# Minibinder substitutions against an anti-sigma factor antagonist

The target was an anti-sigma factor antagonist from the Bacteroidota/Chlorobiota group.

Target sequence: MQIQTSEHDGVAVLSLAGDAMGGPDGSVLHEELRTLRASGQKDIVVDLEGVERMNSSGLGMLIGALTIVRNAGGDLRLANVHERVTQLLTVTKLLGVFSIHDSVADAAAAFSA

Starting binder sequence: SEEEEEEILREMSREFEEAAAKAKTPSEKARAYVRVFRKYYERESGDYGGDYYPEYADFFFSGLEKVLLDRFLRNQQ

Folding the sequences together gives this model.
Amino acid sequence: MQIQTSEHDGVAVLSLAGDAMGGPDGSVLHEELRTLRASGQKDIVVDLEGVERMNSSGLGMLIGALTIVRNAGGDLRLANVHERVTQLLTVTKLLGVFSIHDSVADAAAAFSA
Amino acid sequence: SEEEEEEILREMSREFEEAAAKAKTPSEKARAYVRVFRKYYERESGDYGGDYYPEYADFFFSGLEKVLLDRFLRNQQ
């Protein structure tokens, strides 16, 4: 899994690509979030357009990311969640835990609302 | 395989629904959901052969329990 950092209207965007199956990917994501927090970025969008497959280990990675960001006083929102990942969130009863949006723009705008 | 992934999802769905049906308080529900999720998380993390870190897992499971409990308490009084 690959991670690219960008910005949309002052909101940090982490774009993930590839299968989200946990393991070392979790450490890389969480380290990137620590770097963004150190630079003052509190509002994070995770763009999942490039993630078509996820297992419970990968979902744990997202929960850890949410926890890191909320502990720092920010929030984390998901954008472009594919149906397969939505199914995992539904089955695990986590669909209502995440703020899910149809686009990065919509997710970023939600922080201003 | 895709068939194996679908069977895991069906198994998870059944276990989460059973946990929901048995839980009588928001705290019981949150702990039960964490217990079910942890089972699958540990099983699938073991497939990466040594990338499992207990302190990392404890960090996010306590965060998960807190988030679920907060959600369940807001929905009940």

All structures and outcomes here were predicted, and none came from measurement.

## Trial 1: E2Q, E17D, F60Y

Changing the binder's E to Q at position 2, E to D at 17 and F to Y at 60 left predicted binding about the same, and nothing was kept. On helix 1, Q2 gave up a salt bridge to target R84, while D17 preserved one to target K93. On helix 3, Y60 still lay against target G60 and G64, exchanging I63 for M61.

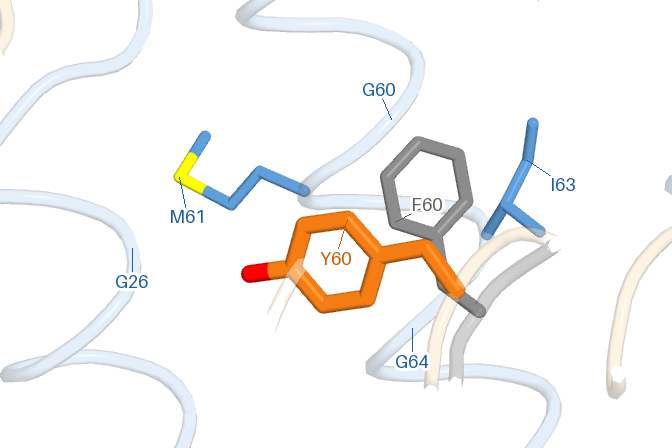
F to Y at position 60 near target G60, M61, I63 and G64, with the old side chain gray, the new one orange and target residues blue. Throughout, dashed lines are the polar contacts of just the one model drawn; the text follows the consensus of the predictions, so the two can differ.

## Trial 2: E5Q, M12I

E to Q at position 5 and M to I at 12 brought a predicted loss. E5 had paired with target R53 and R84, whereas uncharged Q5 only hydrogen-bonded to R84. I12 shifted from target L88 to V91. Either substitution could have been responsible, and both were dropped.

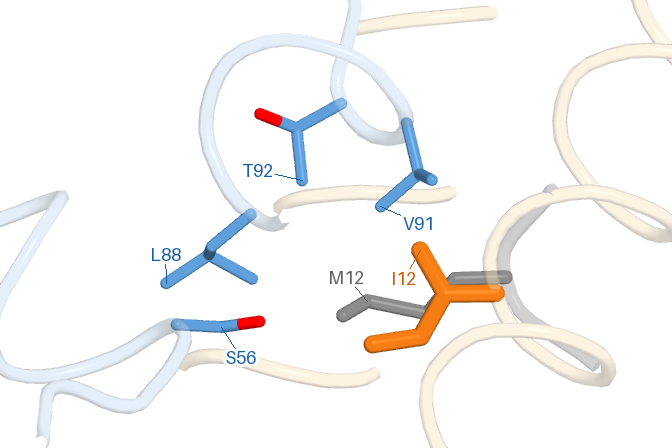
M to I at position 12 near target L88, V91 and T92.

## Trial 3: E2Y, Y48K

With E to Y at position 2 and Y to K at 48, modelled binding improved, making this the parent sequence. Y2 rested against target R84 instead of forming a salt bridge. K48, on helix 2, only grazed target M21 and nearby loop residues, where tyrosine had packed against M21. These contacts did not explain the gain.

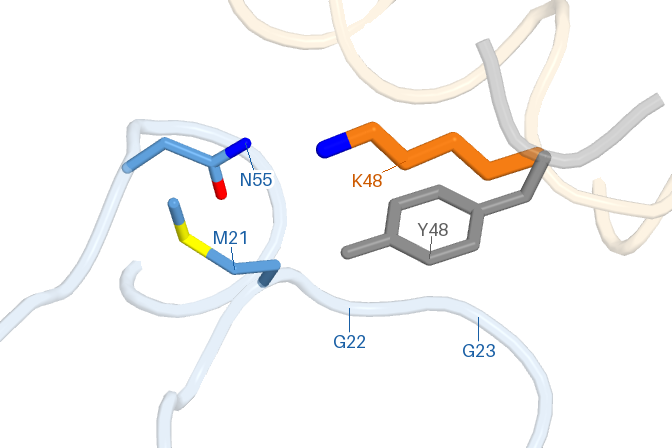
Y to K at position 48 near target M21, G23 and N55.

## Trial 4: L9N, F59V

L to N at position 9 and F to V at 59 were expected to weaken binding and were discarded. Polar N9 left target Q87 and L88 for V91, and the smaller V59 lost phenylalanine's packing against target T67 and I68. Reduced hydrophobic coverage was a plausible cause.

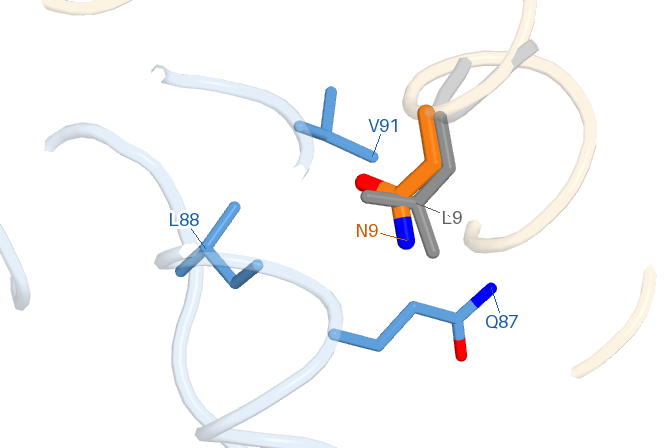
L to N at position 9 near target Q87, L88 and V91.

## Trial 5: E5R, L9I, E44M

For E to R at position 5, L to I at 9 and E to M at 44, predicted association fell far below the parent sequence. The binder shifted, R5 lost the salt bridge to target R53, and I9 moved to target V91. M44 met target T92 and could not replace glutamate's hydrogen bonds to the side chain and backbone of target S56. None was kept.

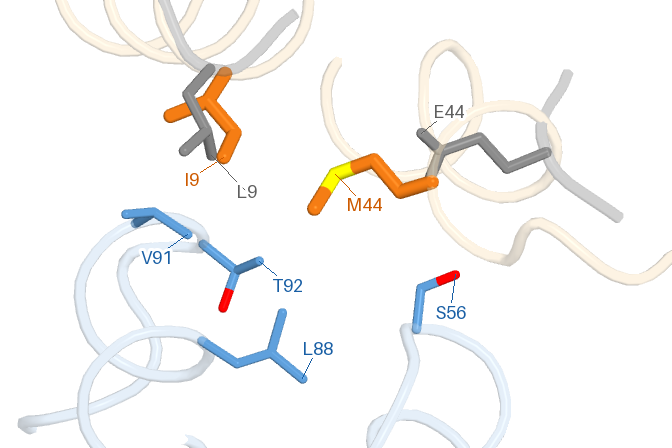
E to M at position 44 and L to I at 9 near target S56, L88, V91 and T92, with the old binder overlaid on the new pose.

## Trial 6: F37G, R71A

According to the prediction, F to G at position 37 and R to A at 71 made the binder far worse at holding the target, and both were dropped. No reliable placement emerged. F37, on helix 2, had covered target S56, L59, G60, I63 and T92, while R71 had touched target G96. Glycine probably left that largely nonpolar patch empty and may have loosened the helix.

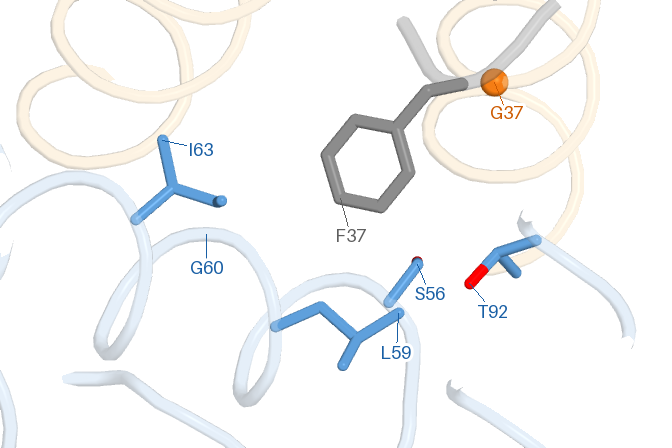
F to G at position 37 near target S56, L59, G60, I63 and T92.

## Trial 7: L9N, F37R

The computed verdict on L to N at position 9 with F to R at 37 was a large loss, so the parent sequence stayed. The binder's position became uncertain. Both substitutions put polar groups where hydrophobic side chains had met target leucines, a likely mismatch.

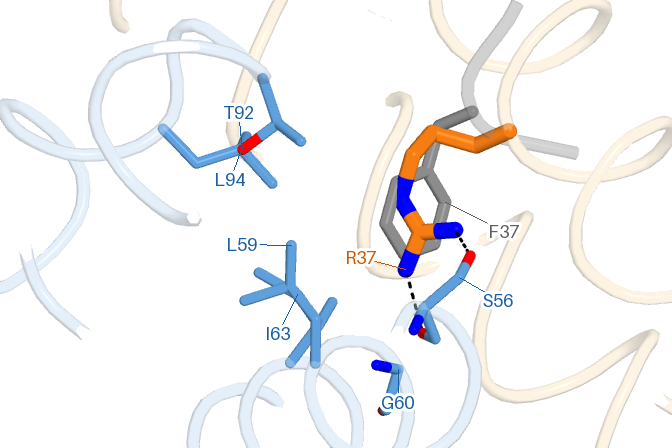
F to R at position 37 near target L59, I63, T92 and L94.

## Trial 8: Y2F, E5L, Y41D

Y to F at position 2, E to L at 5 and Y to D at 41 gave far poorer modelled binding and were discarded. No dependable complex was found. L5 could not form a salt bridge to target R53, and short, charged D41 seemed a poor replacement for a ring lying over target S57 and G60.

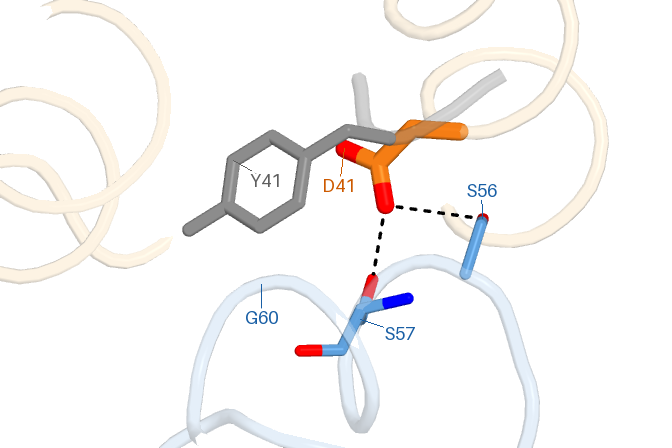
Y to D at position 41 near target S56, S57 and G60.

## Trial 9: E6Q, L68Y

With E to Q at position 6 and L to Y at 68, the binder was expected to bind better, and this became the parent sequence. Q6 hydrogen-bonded to target Q87, which glutamate had only brushed. Y68 kept leucine's contact with target L94, added K93 and hydrogen-bonded to the T92 backbone. Together these may have outweighed the loss of binder E5's salt bridge to target R53.

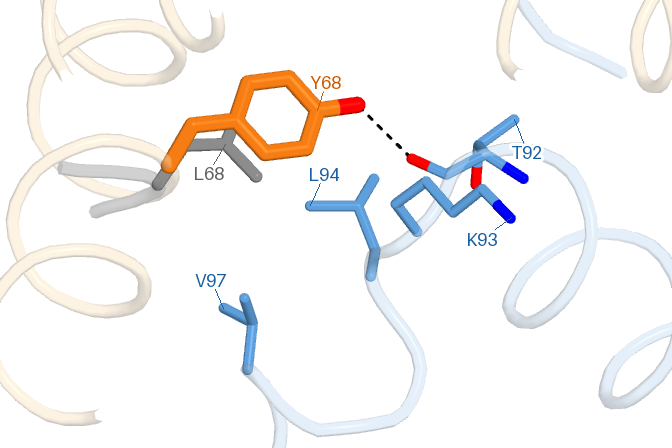
L to Y at position 68 near target T92, K93 and L94.

## Trial 10: F16A, F37T, Y40E

The variant with F to A at position 16, F to T at 37 and Y to E at 40 was strongly disfavored in the prediction and was set aside. It had no credible docking arrangement. Three rings disappeared at once, including those of F16 and F37, which had both packed against target T92.

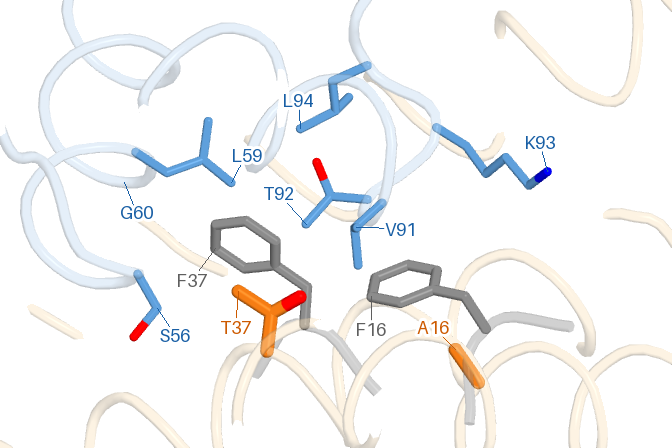
F to T at position 37 and F to A at 16 near target L59, V91, T92 and K93.

## Trial 11: Y68R, R71Q

Y to R at position 68 and R to Q at 71 weakened the predicted hold, and neither was kept. The binder moved, and these helix 3 positions lost their contacts with target T92 to L94 and with G96 and V97, respectively. Positive R68 may have been unwelcome beside target K93.

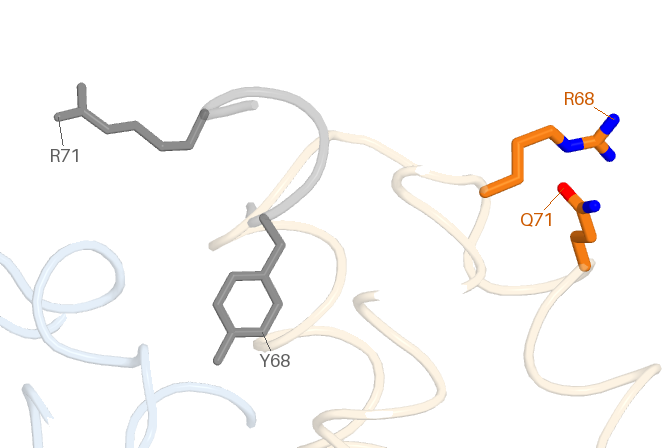
Y to R at position 68 and R to Q at 71, with the old binder overlaid on the new pose and no target residue close enough to draw.

## Trial 12: D51E, F60L, Y68L

D to E at position 51, F to L at 60 and Y to L at 68 were computed to be neutral and were not adopted. Loop residue 51 lost only a glancing contact with target P24. L60 packed against target G60 and I63 instead of H30 and G64. L68 retained target L94, suggesting that tyrosine's hydrogen bond was dispensable in this combination.

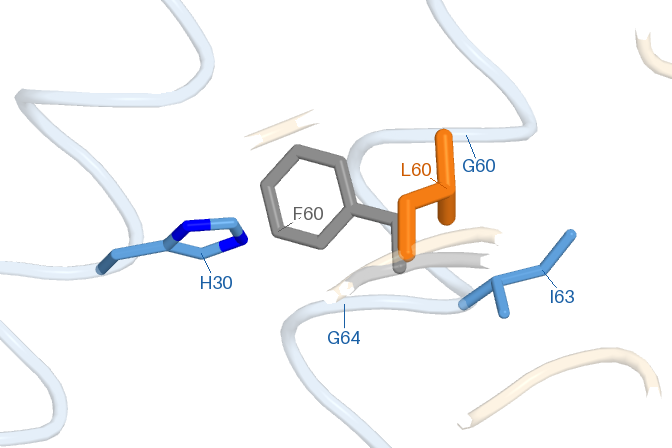
F to L at position 60 near target H30, G60, I63 and G64.

## Trial 13: E5K, D51E

For E to K at position 5 with D to E at 51, the predicted result was a loss, and the parent sequence stood. K5 replaced a salt bridge to target R84 with positive charge near both R53 and R84. Repulsion was the likelier cause, since E51 remained peripheral and had been tolerated in trial 12.

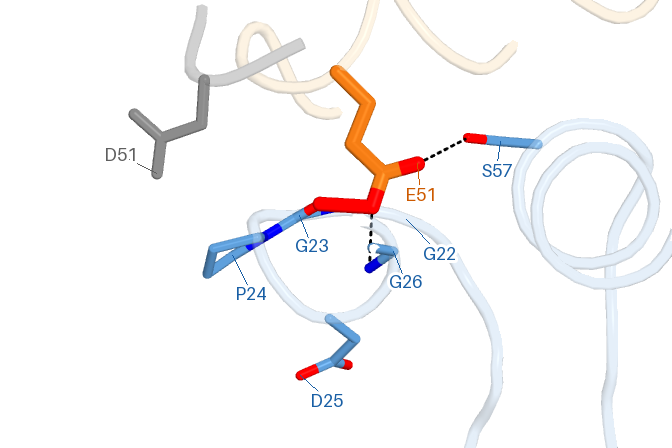
D to E at position 51 near target G23, P24 and D25, with the old binder overlaid on the new pose.

## Trial 14: Q6E, F37Q, Y68L

Q to E at position 6, F to Q at 37 and Y to L at 68 were expected to bind less well and were dropped. E6 lost the hydrogen bond to target Q87, and L68 moved to target V97. Q37 touched only target I63, again suggesting that a polar side chain could not replace this ring.

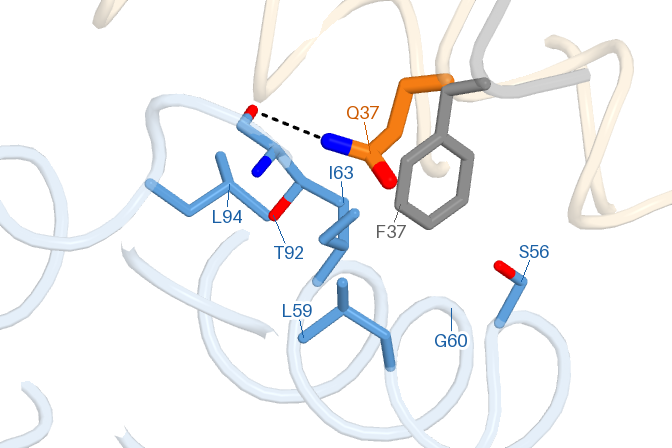
F to Q at position 37 near target L59, I63 and T92.

## Trial 15: Y41S, Y68M

With Y to S at position 41 and Y to M at 68, modelled association was far weaker, and neither was retained. S41 kept the backbone hydrogen bond to target S56 and added a bond to S57, but lost the packing over S57 and G60. M68 only skimmed target K93 and L94. The new polar contact apparently could not offset the lost packing.

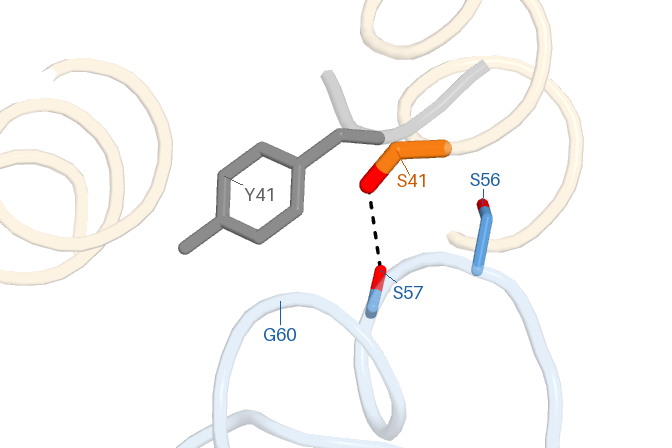
Y to S at position 41 near target S56, S57 and G60.

## Trial 16: E5R, Y68W, R71W

E to R at position 5, Y to W at 68 and R to W at 71 made predicted binding far worse and were discarded. R5 traded the salt bridge to target R84 for a hydrogen bond to the M54 backbone. W68 still reached target T92 and L94, while W71 left target G96 and V97 for K93. Charge reversal and added bulk were both possible causes.

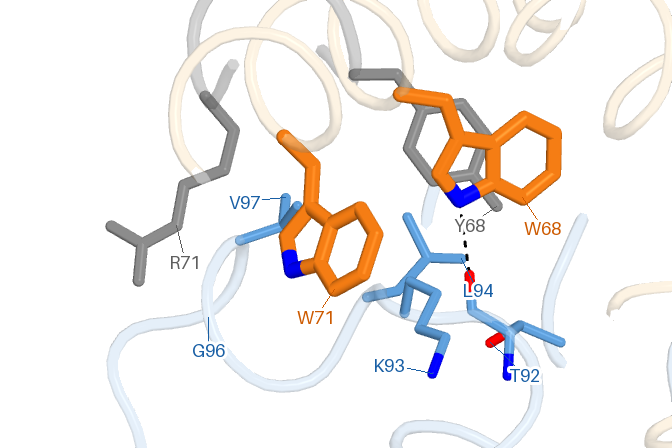
Y to W at position 68 and R to W at 71 near target T92, K93, L94 and V97.

## Trial 17: Y41F, G63Q, R71H

Y to F at position 41, G to Q at 63 and R to H at 71 yielded a predicted gain and became the parent sequence. F41 kept only its packing against target S57, while binder E44 added a hydrogen bond to that residue's backbone. Q63 made little contact, though glutamine favors helices more than glycine does. H71 still met target G96 and V97. No single substitution could be credited.

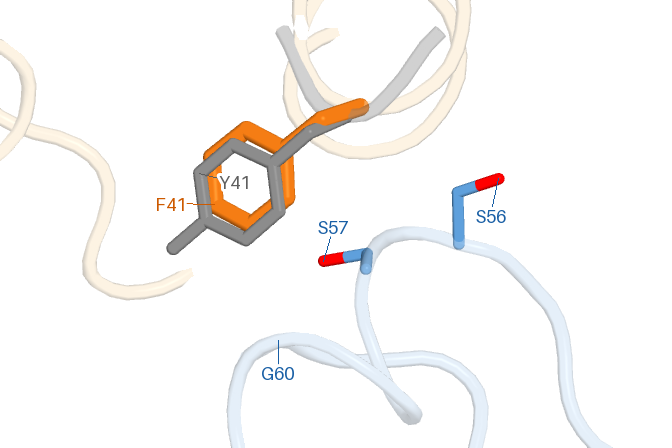
Y to F at position 41 near target S56, S57 and G60.

## Trial 18: Y2K, F41M

With Y to K at position 2 and F to M at 41, computed binding matched the parent sequence, which was retained. K2 brought positive charge near target R84, which tyrosine had scarcely touched. M41 packed against target S56 and S57, suggesting that nonpolar bulk mattered more here than a ring.

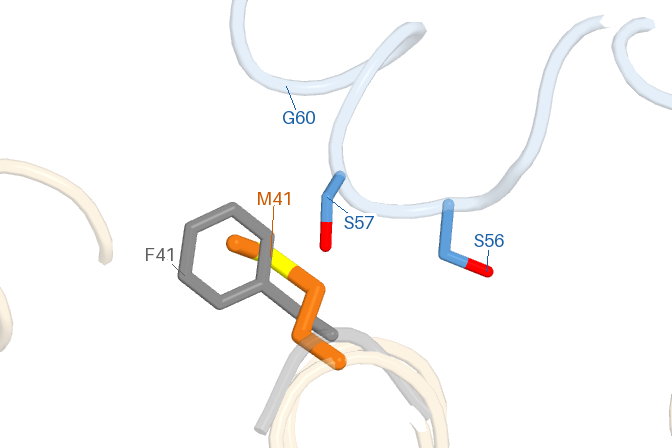
F to M at position 41 near target S56, S57 and G60.

## The resulting binder

The best design came from trial 17 and carried the substitutions of trials 3, 9 and 17. It had a confidently modelled interface and was predicted to bind far better than the starting binder.

Final sequence: SYEEEQEILREMSREFEEAAAKAKTPSEKARAYVRVFRKYFERESGDKGGDYYPEYADFFFSQLEKVYLDHFLRNQQ

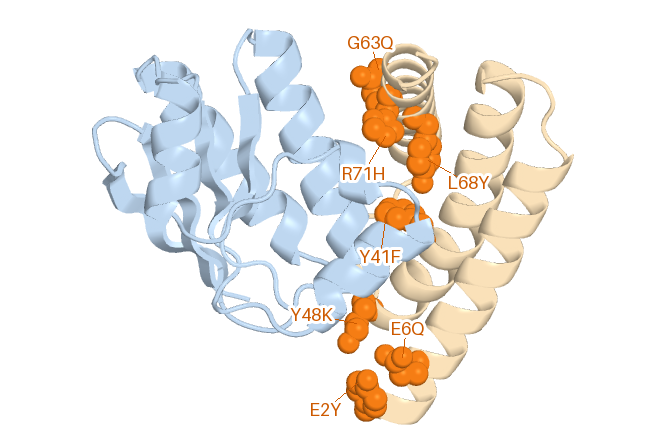
The final complex, with the target pale blue, the binder pale orange and side chains differing from the start as orange spheres.

## What the predictions favored

Because substitutions came in groups, these preferences were inferences. The predictions favored a hydrophobic center, with binder F37 against target L59 and T92, and binder L9, M12 and F16 along target L88 to K93. Position 41 suited a large, mostly nonpolar side chain over target S57, and position 60 accepted F, Y or L near target G60. Tyrosine at 68 served well beside target L94, with leucine tolerated in one combination.

Around this center, the favored design paired binder E5 with target R84, binder E17 with target K93, and binder Q6 with target Q87. Binder E44 hydrogen-bonded to target S56 and S57, and binder H71 lay against target G96 and V97. Positions 2 and 51 appeared permissive.

The predictions argued against small or polar replacements at 37, short polar ones at 41, and removing the negative charge at 5. Every variant that did any of these fared worse.